Mutational analysis of a minibinder against a SpoIIAA-like protein

Target, a SpoIIAA-like protein from Micromonosporaceae: MITKIGQEGNVLGYEVAGKLTEQEYHDLYRELRAVIAEYGSVSVLGRLPDDSLPGMGLSAIDDRLRFAREHLTDIDRAAVVGGNRVAEWVTRASDTMTPIELRHFHAGAEQQAWDWLRRARPV

Starting binder, 88 residues: PSKEEYERKIDLIEEFMEEQKERLSKIKDRVRAANFLFGMHLDAMAPINAVKDDLKSEDDEELKERAQRLHDRAEKAYEELKEEVKGR

The two are predicted to dock like this:
Amino acid sequence: MITKIGQEGNVLGYEVAGKLTEQEYHDLYRELRAVIAEYGSVSVLGRLPDDSLPGMGLSAIDDRLRFAREHLTDIDRAAVVGGNRVAEWVTRASDTMTPIELRHFHAGAEQQAWDWLRRARPV
Amino acid sequence: PSKEEYERKIDLIEEFMEEQKERLSKIKDRVRAANFLFGMHLDAMAPINAVKDDLKSEDDEELKERAQRLHDRAEKAYEELKEEVKGR
């Protein structure tokens, strides 16, 4: 399940729980493409209330790879709002030798996540 | 889903990885290359894990082994490319 929780210019916020359906992925990518078309890039906040990464169904693979081929470099920053499991994932995904535009924020710091995403480079 | 559909998904992921590796080779800036590499790895691993998870309910050991080999190859490629990008 995915629910839009806000938008500030090219910064889009979503709450994500469980596995996303093919239609939910399609609608997400359509919105991301529209923001990229209007602003030149997009930054994303993902709120993960279950403290777990969203699942992907087999049927969503084609759309995911098509979006990635077209727009891999059009995402400026990603903030993930969640608990300790999500923080551990972000740490494992990050490399101390590589600057990463991906950050974890605890649920009590969600406003800080929005603030950080707003400071991404303008389009 | 049919065996052919799983094989098509695996082929798409392999093709994606090769295409993004070629794009990565053209990025001169180390920070941009590192960010690109991280993004392409996430974009490959999510579909790989989706295939592996869906195959848990299937009885085709050959497909499961193929999906695991793809997973292992993607992880190995990521680690090797990380070291190459550090050296740029």

The target site comprised a mostly helical stretch from Met56 to Thr73 and a second patch from Trp89 to Leu102. All structures and binding effects were computed rather than measured. Each variant was made from, and compared with, the best design so far, called the baseline. Mutations are in the binder; three-letter names denote target residues unless marked as the binder's.

1. Alanine 50, which packed against Met56 and Ile61 from helix 2, was mutated to phenylalanine. This presumably made the binder far inferior to the baseline. No reliable bound arrangement emerged, suggesting that the ring was too large for the space.

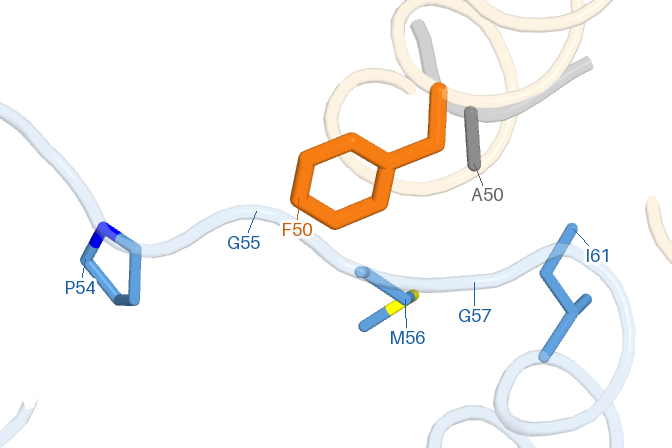
Alanine 50 to phenylalanine near Met56 and Ile61, with the old side chain gray, the new one orange and target residues blue. These views use one predicted model apiece and draw its polar contacts as dashes; some don't hold up in repeat predictions, and the text doesn't count them.

2. Lysine 9 in helix 1, which lay against Leu58 and Ile61 and formed a salt bridge with Asp62, was mutated to threonine. Predicted binding was worse than the baseline's. Threonine retained only Ile61, probably lacking both the reach and the charge for the other partners.

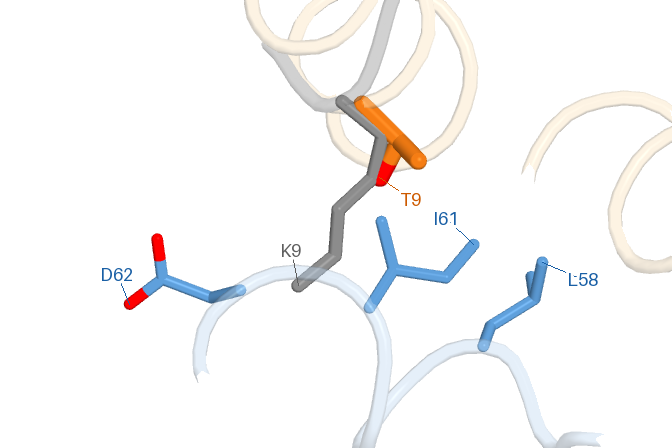
Lysine 9 to threonine, with Leu58, Ile61 and Asp62.

3. Alanine 34 in helix 2, which rested on Thr98, was mutated to glycine. The computed effect was neutral, and the baseline stood. Glycine only grazed Thr98, and binder Lys82 lost its salt bridge with Asp95, so neither contact appeared essential.

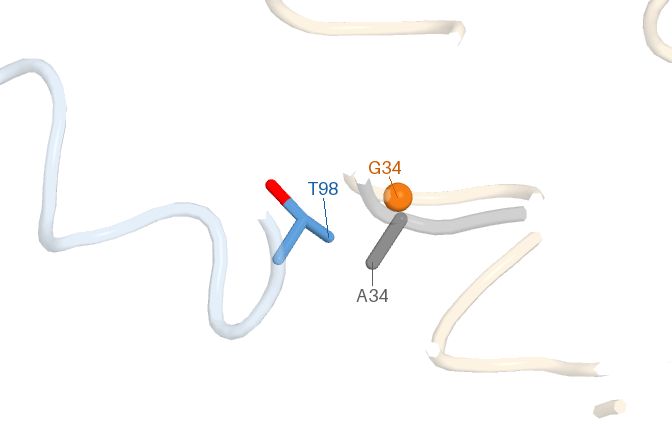
Alanine 34 to glycine, with Thr98.

4. Isoleucine 13, glutamine 20 and proline 47 were each mutated to phenylalanine, and phenylalanine 36 to tyrosine. Positions 13 and 20 had skimmed Leu65 and the Arg69/Leu72 pair, respectively; position 47 had contacted Met56, Ile61 and Leu65, and position 36 Leu72 and Thr73. The variant plausibly bound far worse, by prediction. It had no dependable pose, perhaps through crowding, although no single mutation could be blamed.

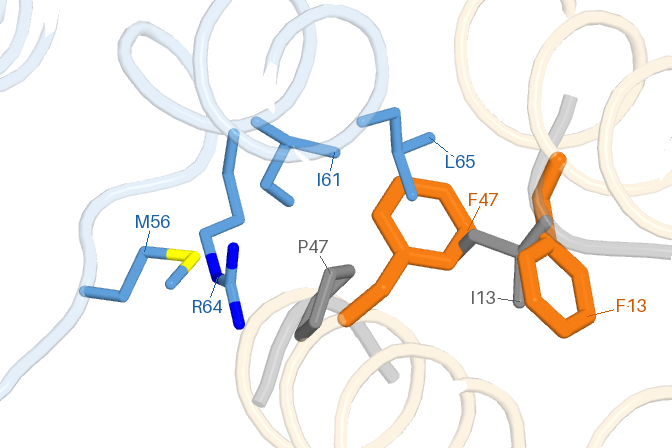
Proline 47 and isoleucine 13 to phenylalanine, with Met56, Ile61, Arg64 and Leu65.

5. Proline 47, set against Met56, Ile61 and Leu65, was mutated to alanine. This pushed predicted binding upward, and the variant became the baseline. Alanine kept only Ile61 and Leu65, so added contact did not explain the gain. Restoring the backbone hydrogen bond that proline cannot donate may have steadied helix 2.

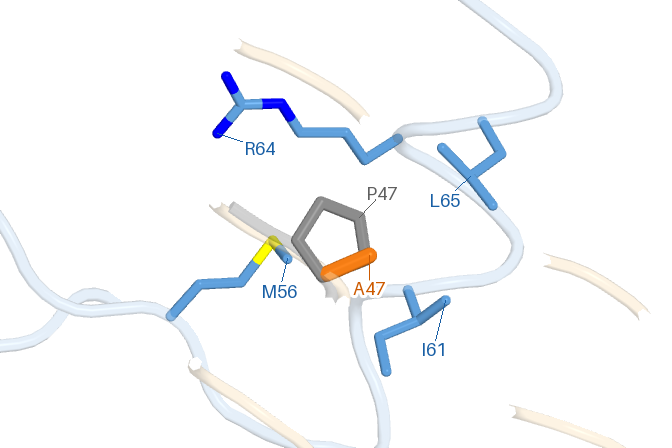
Proline 47 to alanine, with Met56, Ile61 and Leu65.

6. Aspartate 43 in helix 2, which formed a salt bridge with Arg64 and touched Ala68, was mutated to asparagine. The modelled complex showed improved binding, and the mutation was carried forward. Asparagine hydrogen-bonded to Arg64 and still touched Ala68. A neutral amide may be easier to bury here than a carboxylate.

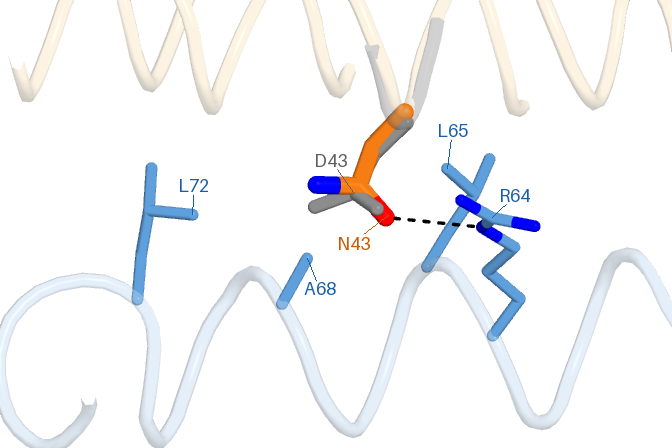
Aspartate 43 to asparagine, with Arg64 and Ala68.

7. Tyrosine 6 was mutated to aspartate, lysine 9 and aspartate 54 to arginine, and leucine 12 to tyrosine. Positions 6, 9 and 54 had all contacted Leu58, position 9 also Ile61 and Asp62, and position 12 Asp62 and Leu65. The result was predicted to be far inferior to the baseline. The new tyrosine added a hydrogen bond to Arg69, but position 9 lost Ile61 and its salt bridge, and binder Pro1, Asp6 and Val51 no longer held Leu58. Exposing that hydrophobic residue probably contributed.

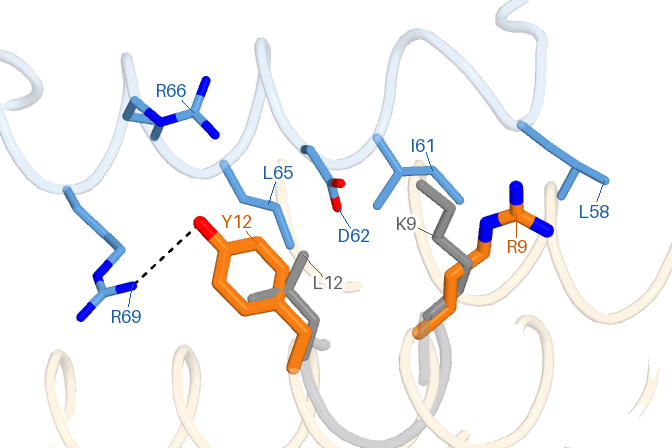
Leucine 12 to tyrosine and lysine 9 to arginine, with Leu58, Asp62, Leu65 and Arg69.

8. Aspartate 54, which bordered Leu58 from helix 2, was mutated to serine. Expected binding was on par with the baseline, which was retained. Serine kept the contact, suggesting that the charge mattered little.

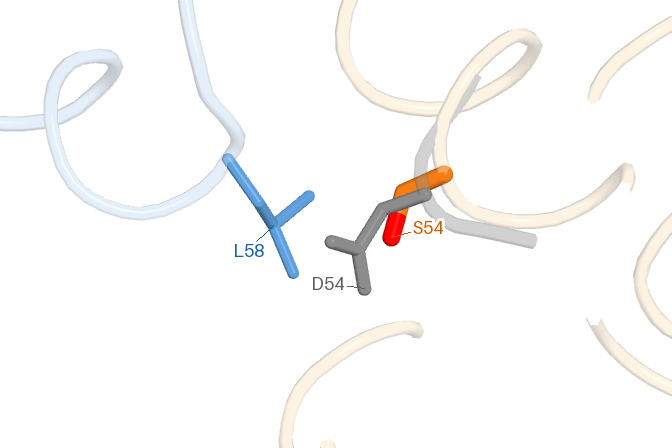
Aspartate 54 to serine, with Leu58.

9. Lysine 3, methionine 17 and lysine 82 were mutated to arginine, and isoleucine 10 to leucine. Only position 82, in helix 3, had steady contacts: a salt bridge with Asp95 and packing on Thr96. The computational assessment was favorable, and all four mutations entered the baseline. Arginine 82 instead hydrogen-bonded to the backbone of Arg92 and Ala93 and packed on Ala93, while binder Arg30 and Ala34 gained contact with Thr98, and binder Val31 with Pro99. Arginine's multiple donors suit backbone carbonyls, but the other three mutations, though still without steady target contacts, may have contributed.

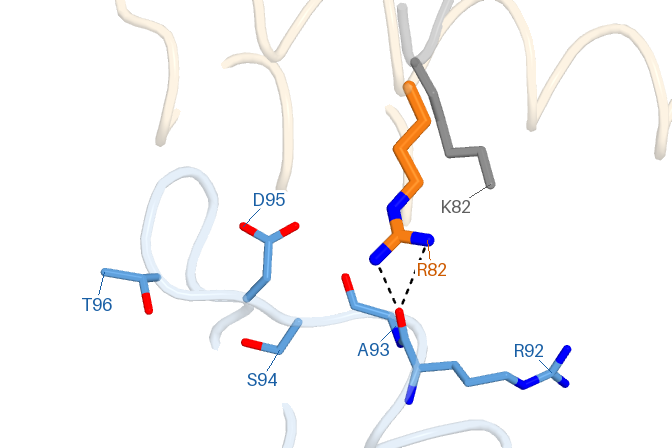
Lysine 82 to arginine, with Arg92, Ala93, Asp95 and Thr96.

10. Phenylalanine 16 was mutated to isoleucine, asparagine 35 to valine, alanine 50 to leucine and lysine 86 to arginine. These had respectively covered Leu65 and Ala68, hydrogen-bonded to the Pro99 and Glu101 backbone, touched Met56 and Ile61, and paired with Asp95. The model indicated far worse binding. The pose shifted, isoleucine traded Ala68 for Arg69, valine lost the hydrogen bonds, and arginine lost Asp95. Leucine kept its partners, though its bulk may have encouraged the shift.

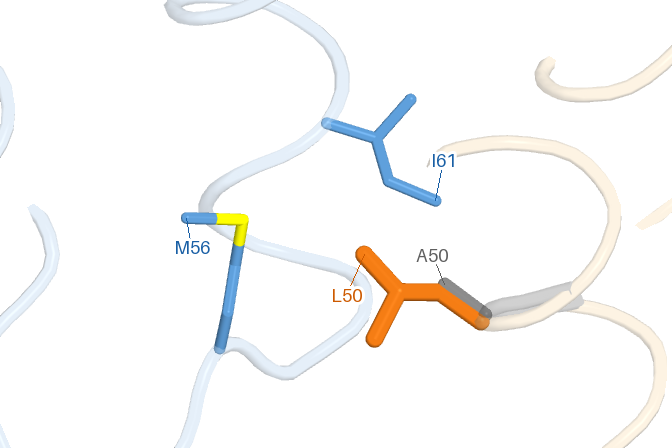
Alanine 50 to leucine, with Met56 and Ile61, the old binder overlaid on the new pose.

11. Tyrosine 6, which packed on Leu58 from helix 1, was mutated to tryptophan. This drove predicted binding downward. Tryptophan still met Leu58, but binder Arg30 lost its packing on Met97 and Thr98, and binder Ala34 left Thr98. The larger ring may have tilted the binder away from that loop.

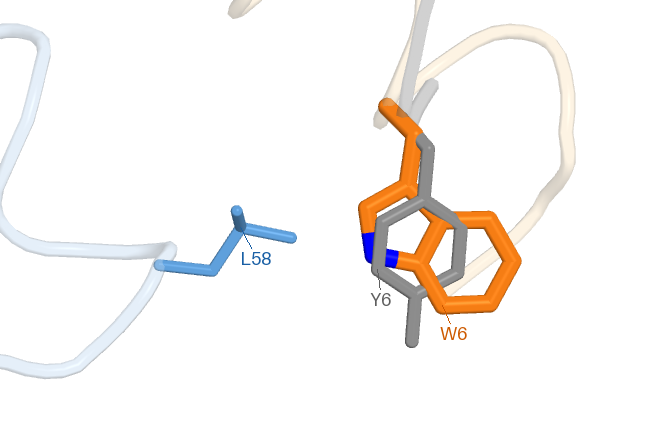
Tyrosine 6 to tryptophan, with Leu58.

12. Leucine 42 in helix 2, which lay against Trp89, was mutated to phenylalanine. The computed complex showed impaired binding. The Trp89 contact persisted, but binder Arg30 lost Thr98, and binder Asn35 lost Ile100 and its hydrogen bond to Pro99. The rigid ring possibly displaced the helix.

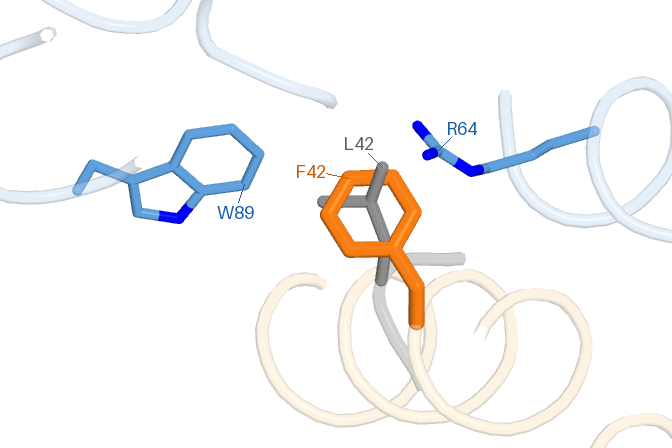
Leucine 42 to phenylalanine, with Arg64 and Trp89.

13. Lysine 9, the partner of Leu58, Ile61 and Asp62, was mutated to glutamate. The variant was presumably an inferior binder to the baseline. Glutamate scarcely reached those residues, and binder Arg8 and Leu12 also lost Asp62. Charge repulsion probably compounded the loss of lysine's contacts.

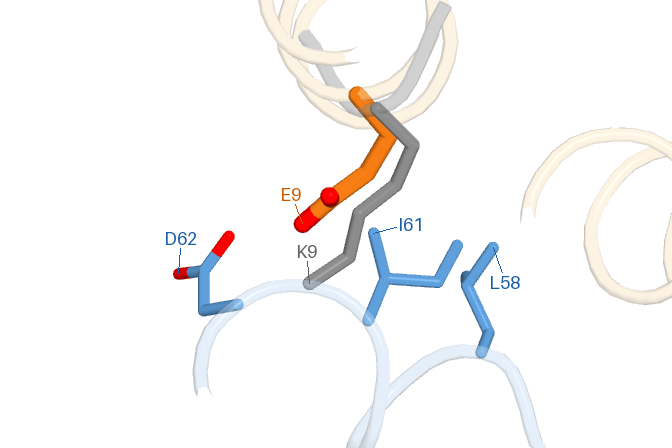
Lysine 9 to glutamate, with Leu58, Ile61 and Asp62.

14. Phenylalanine 16 was mutated to isoleucine, valine 31 to glutamine, alanine 34 to serine and lysine 86 to leucine. Their respective partners had been Leu65 and Ala68, Pro99, Thr98, and Asp95. Predicted binding was far worse than the baseline's. Isoleucine again exchanged Ala68 for Arg69, glutamine made no lasting contact, serine only brushed Met97, and leucine packed on Met97 in place of the salt bridge. Losses at both patches may have combined.

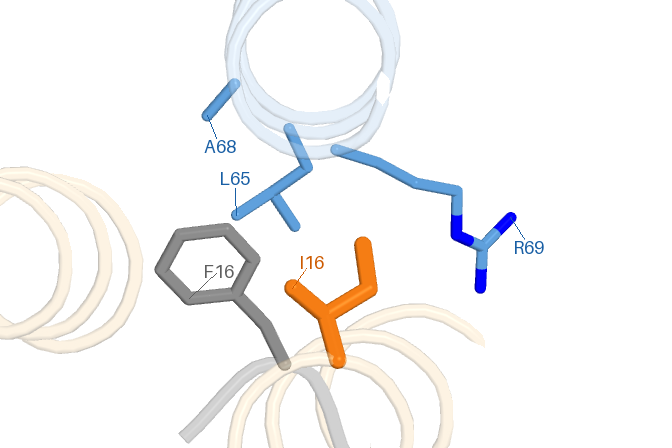
Phenylalanine 16 to isoleucine, with Leu65, Ala68 and Arg69.

15. Phenylalanine 36 in helix 2, which covered Leu72 and Thr73, was mutated to glutamate. The modelled effect was unfavorable. Glutamate hardly met either residue, and binder Asn35 lost both backbone hydrogen bonds. A charged group was probably a poor match for this largely nonpolar surface.

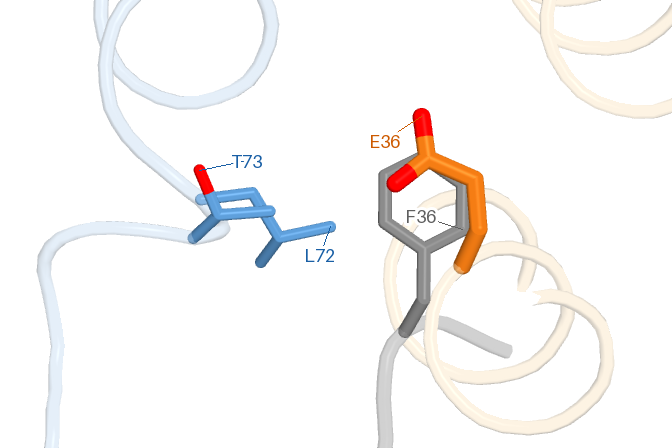
Phenylalanine 36 to glutamate, with Leu72 and Thr73.

16. Phenylalanine 16 in helix 1, which spanned Leu65 and Ala68, was mutated to asparagine. The binder was expected to bind far worse. Asparagine reached only Leu65, and contacts with Met97 and Pro99 were lost elsewhere. Together with the two isoleucine variants, this suggested that the broad ring helped seat the binder.

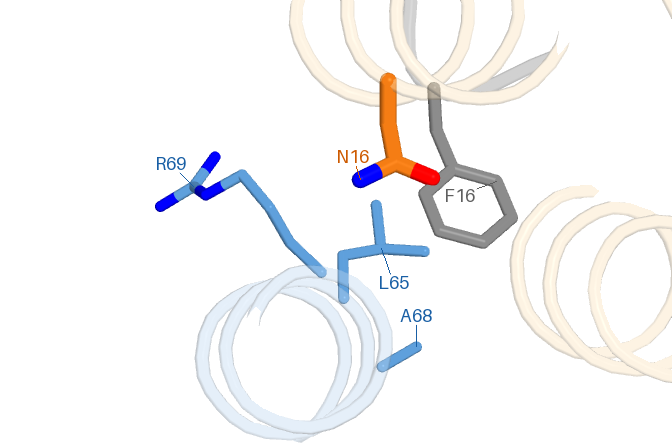
Phenylalanine 16 to asparagine, with Leu65, Ala68 and Arg69.

17. Tyrosine 6 was mutated to leucine, glutamate 19 to asparagine, valine 31 to isoleucine and alanine 50 to serine. These had respectively engaged Leu58, Arg69 through a salt bridge, Pro99, and Met56 and Ile61. The combination sent predicted binding sharply downward. Leucine kept Leu58, and serine hydrogen-bonded to the Met56 and Leu58 backbone, but asparagine lost Arg69 and isoleucine slipped off Pro99. Arg69 gained hydrogen bonds to the binder backbone yet lay close to binder Arg23, so repulsion may have contributed.

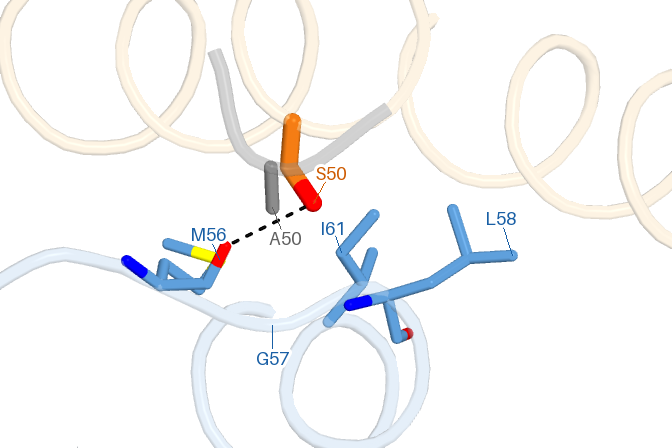
Alanine 50 to serine, with Met56, Leu58 and Ile61.

The best design was variant 9, which also carried the mutations of variants 5 and 6. Its modelled interface was confident, and it was predicted to bind far better than the starting binder.

Final sequence: PSREEYERKLDLIEEFREEQKERLSKIKDRVRAANFLFGMHLNAMAAINAVKDDLKSEDDEELKERAQRLHDRAEKAYEELREEVKGR

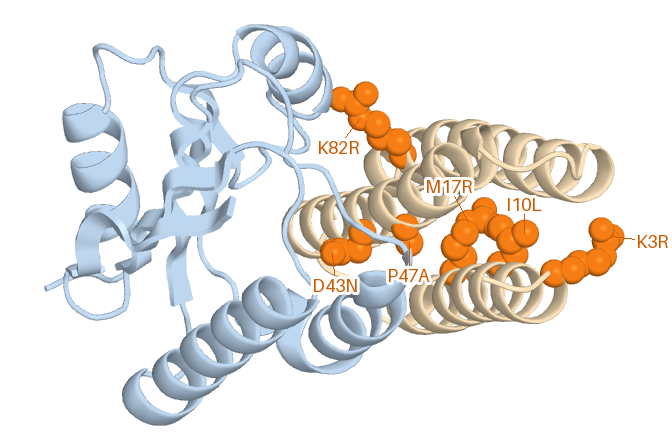
The final complex, with the target pale blue, the binder pale orange and side chains that differ from the start as orange spheres.

Overall, the predictions favored hydrophobic binder residues of matched size: phenylalanine 16 over Leu65 and Ala68, phenylalanine 36 over Leu72 and Thr73, tyrosine 6 on Leu58, and leucine 42 on Trp89. Small alanines suited positions 47 and 50 beside Ile61. Among polar residues, they favored lysine 9 opposite Asp62 and neutral asparagine 43 opposite Arg64. Glutamate 19 paired with Arg69, and asparagine 35 and arginine 82 bonded to the target backbone, although these three were changed only in combination. Position 34 tolerated glycine, and position 54 serine.

The predictions disfavored larger rings at positions 6, 42 and 50, proline at 47, acidic residues at 9 and 36, and smaller polar residues at 9 and 16. Weaker predicted binding often accompanied lost contacts with the Met97–Glu101 loop, even after distant mutations, suggesting that a binder needs to fit both patches at once.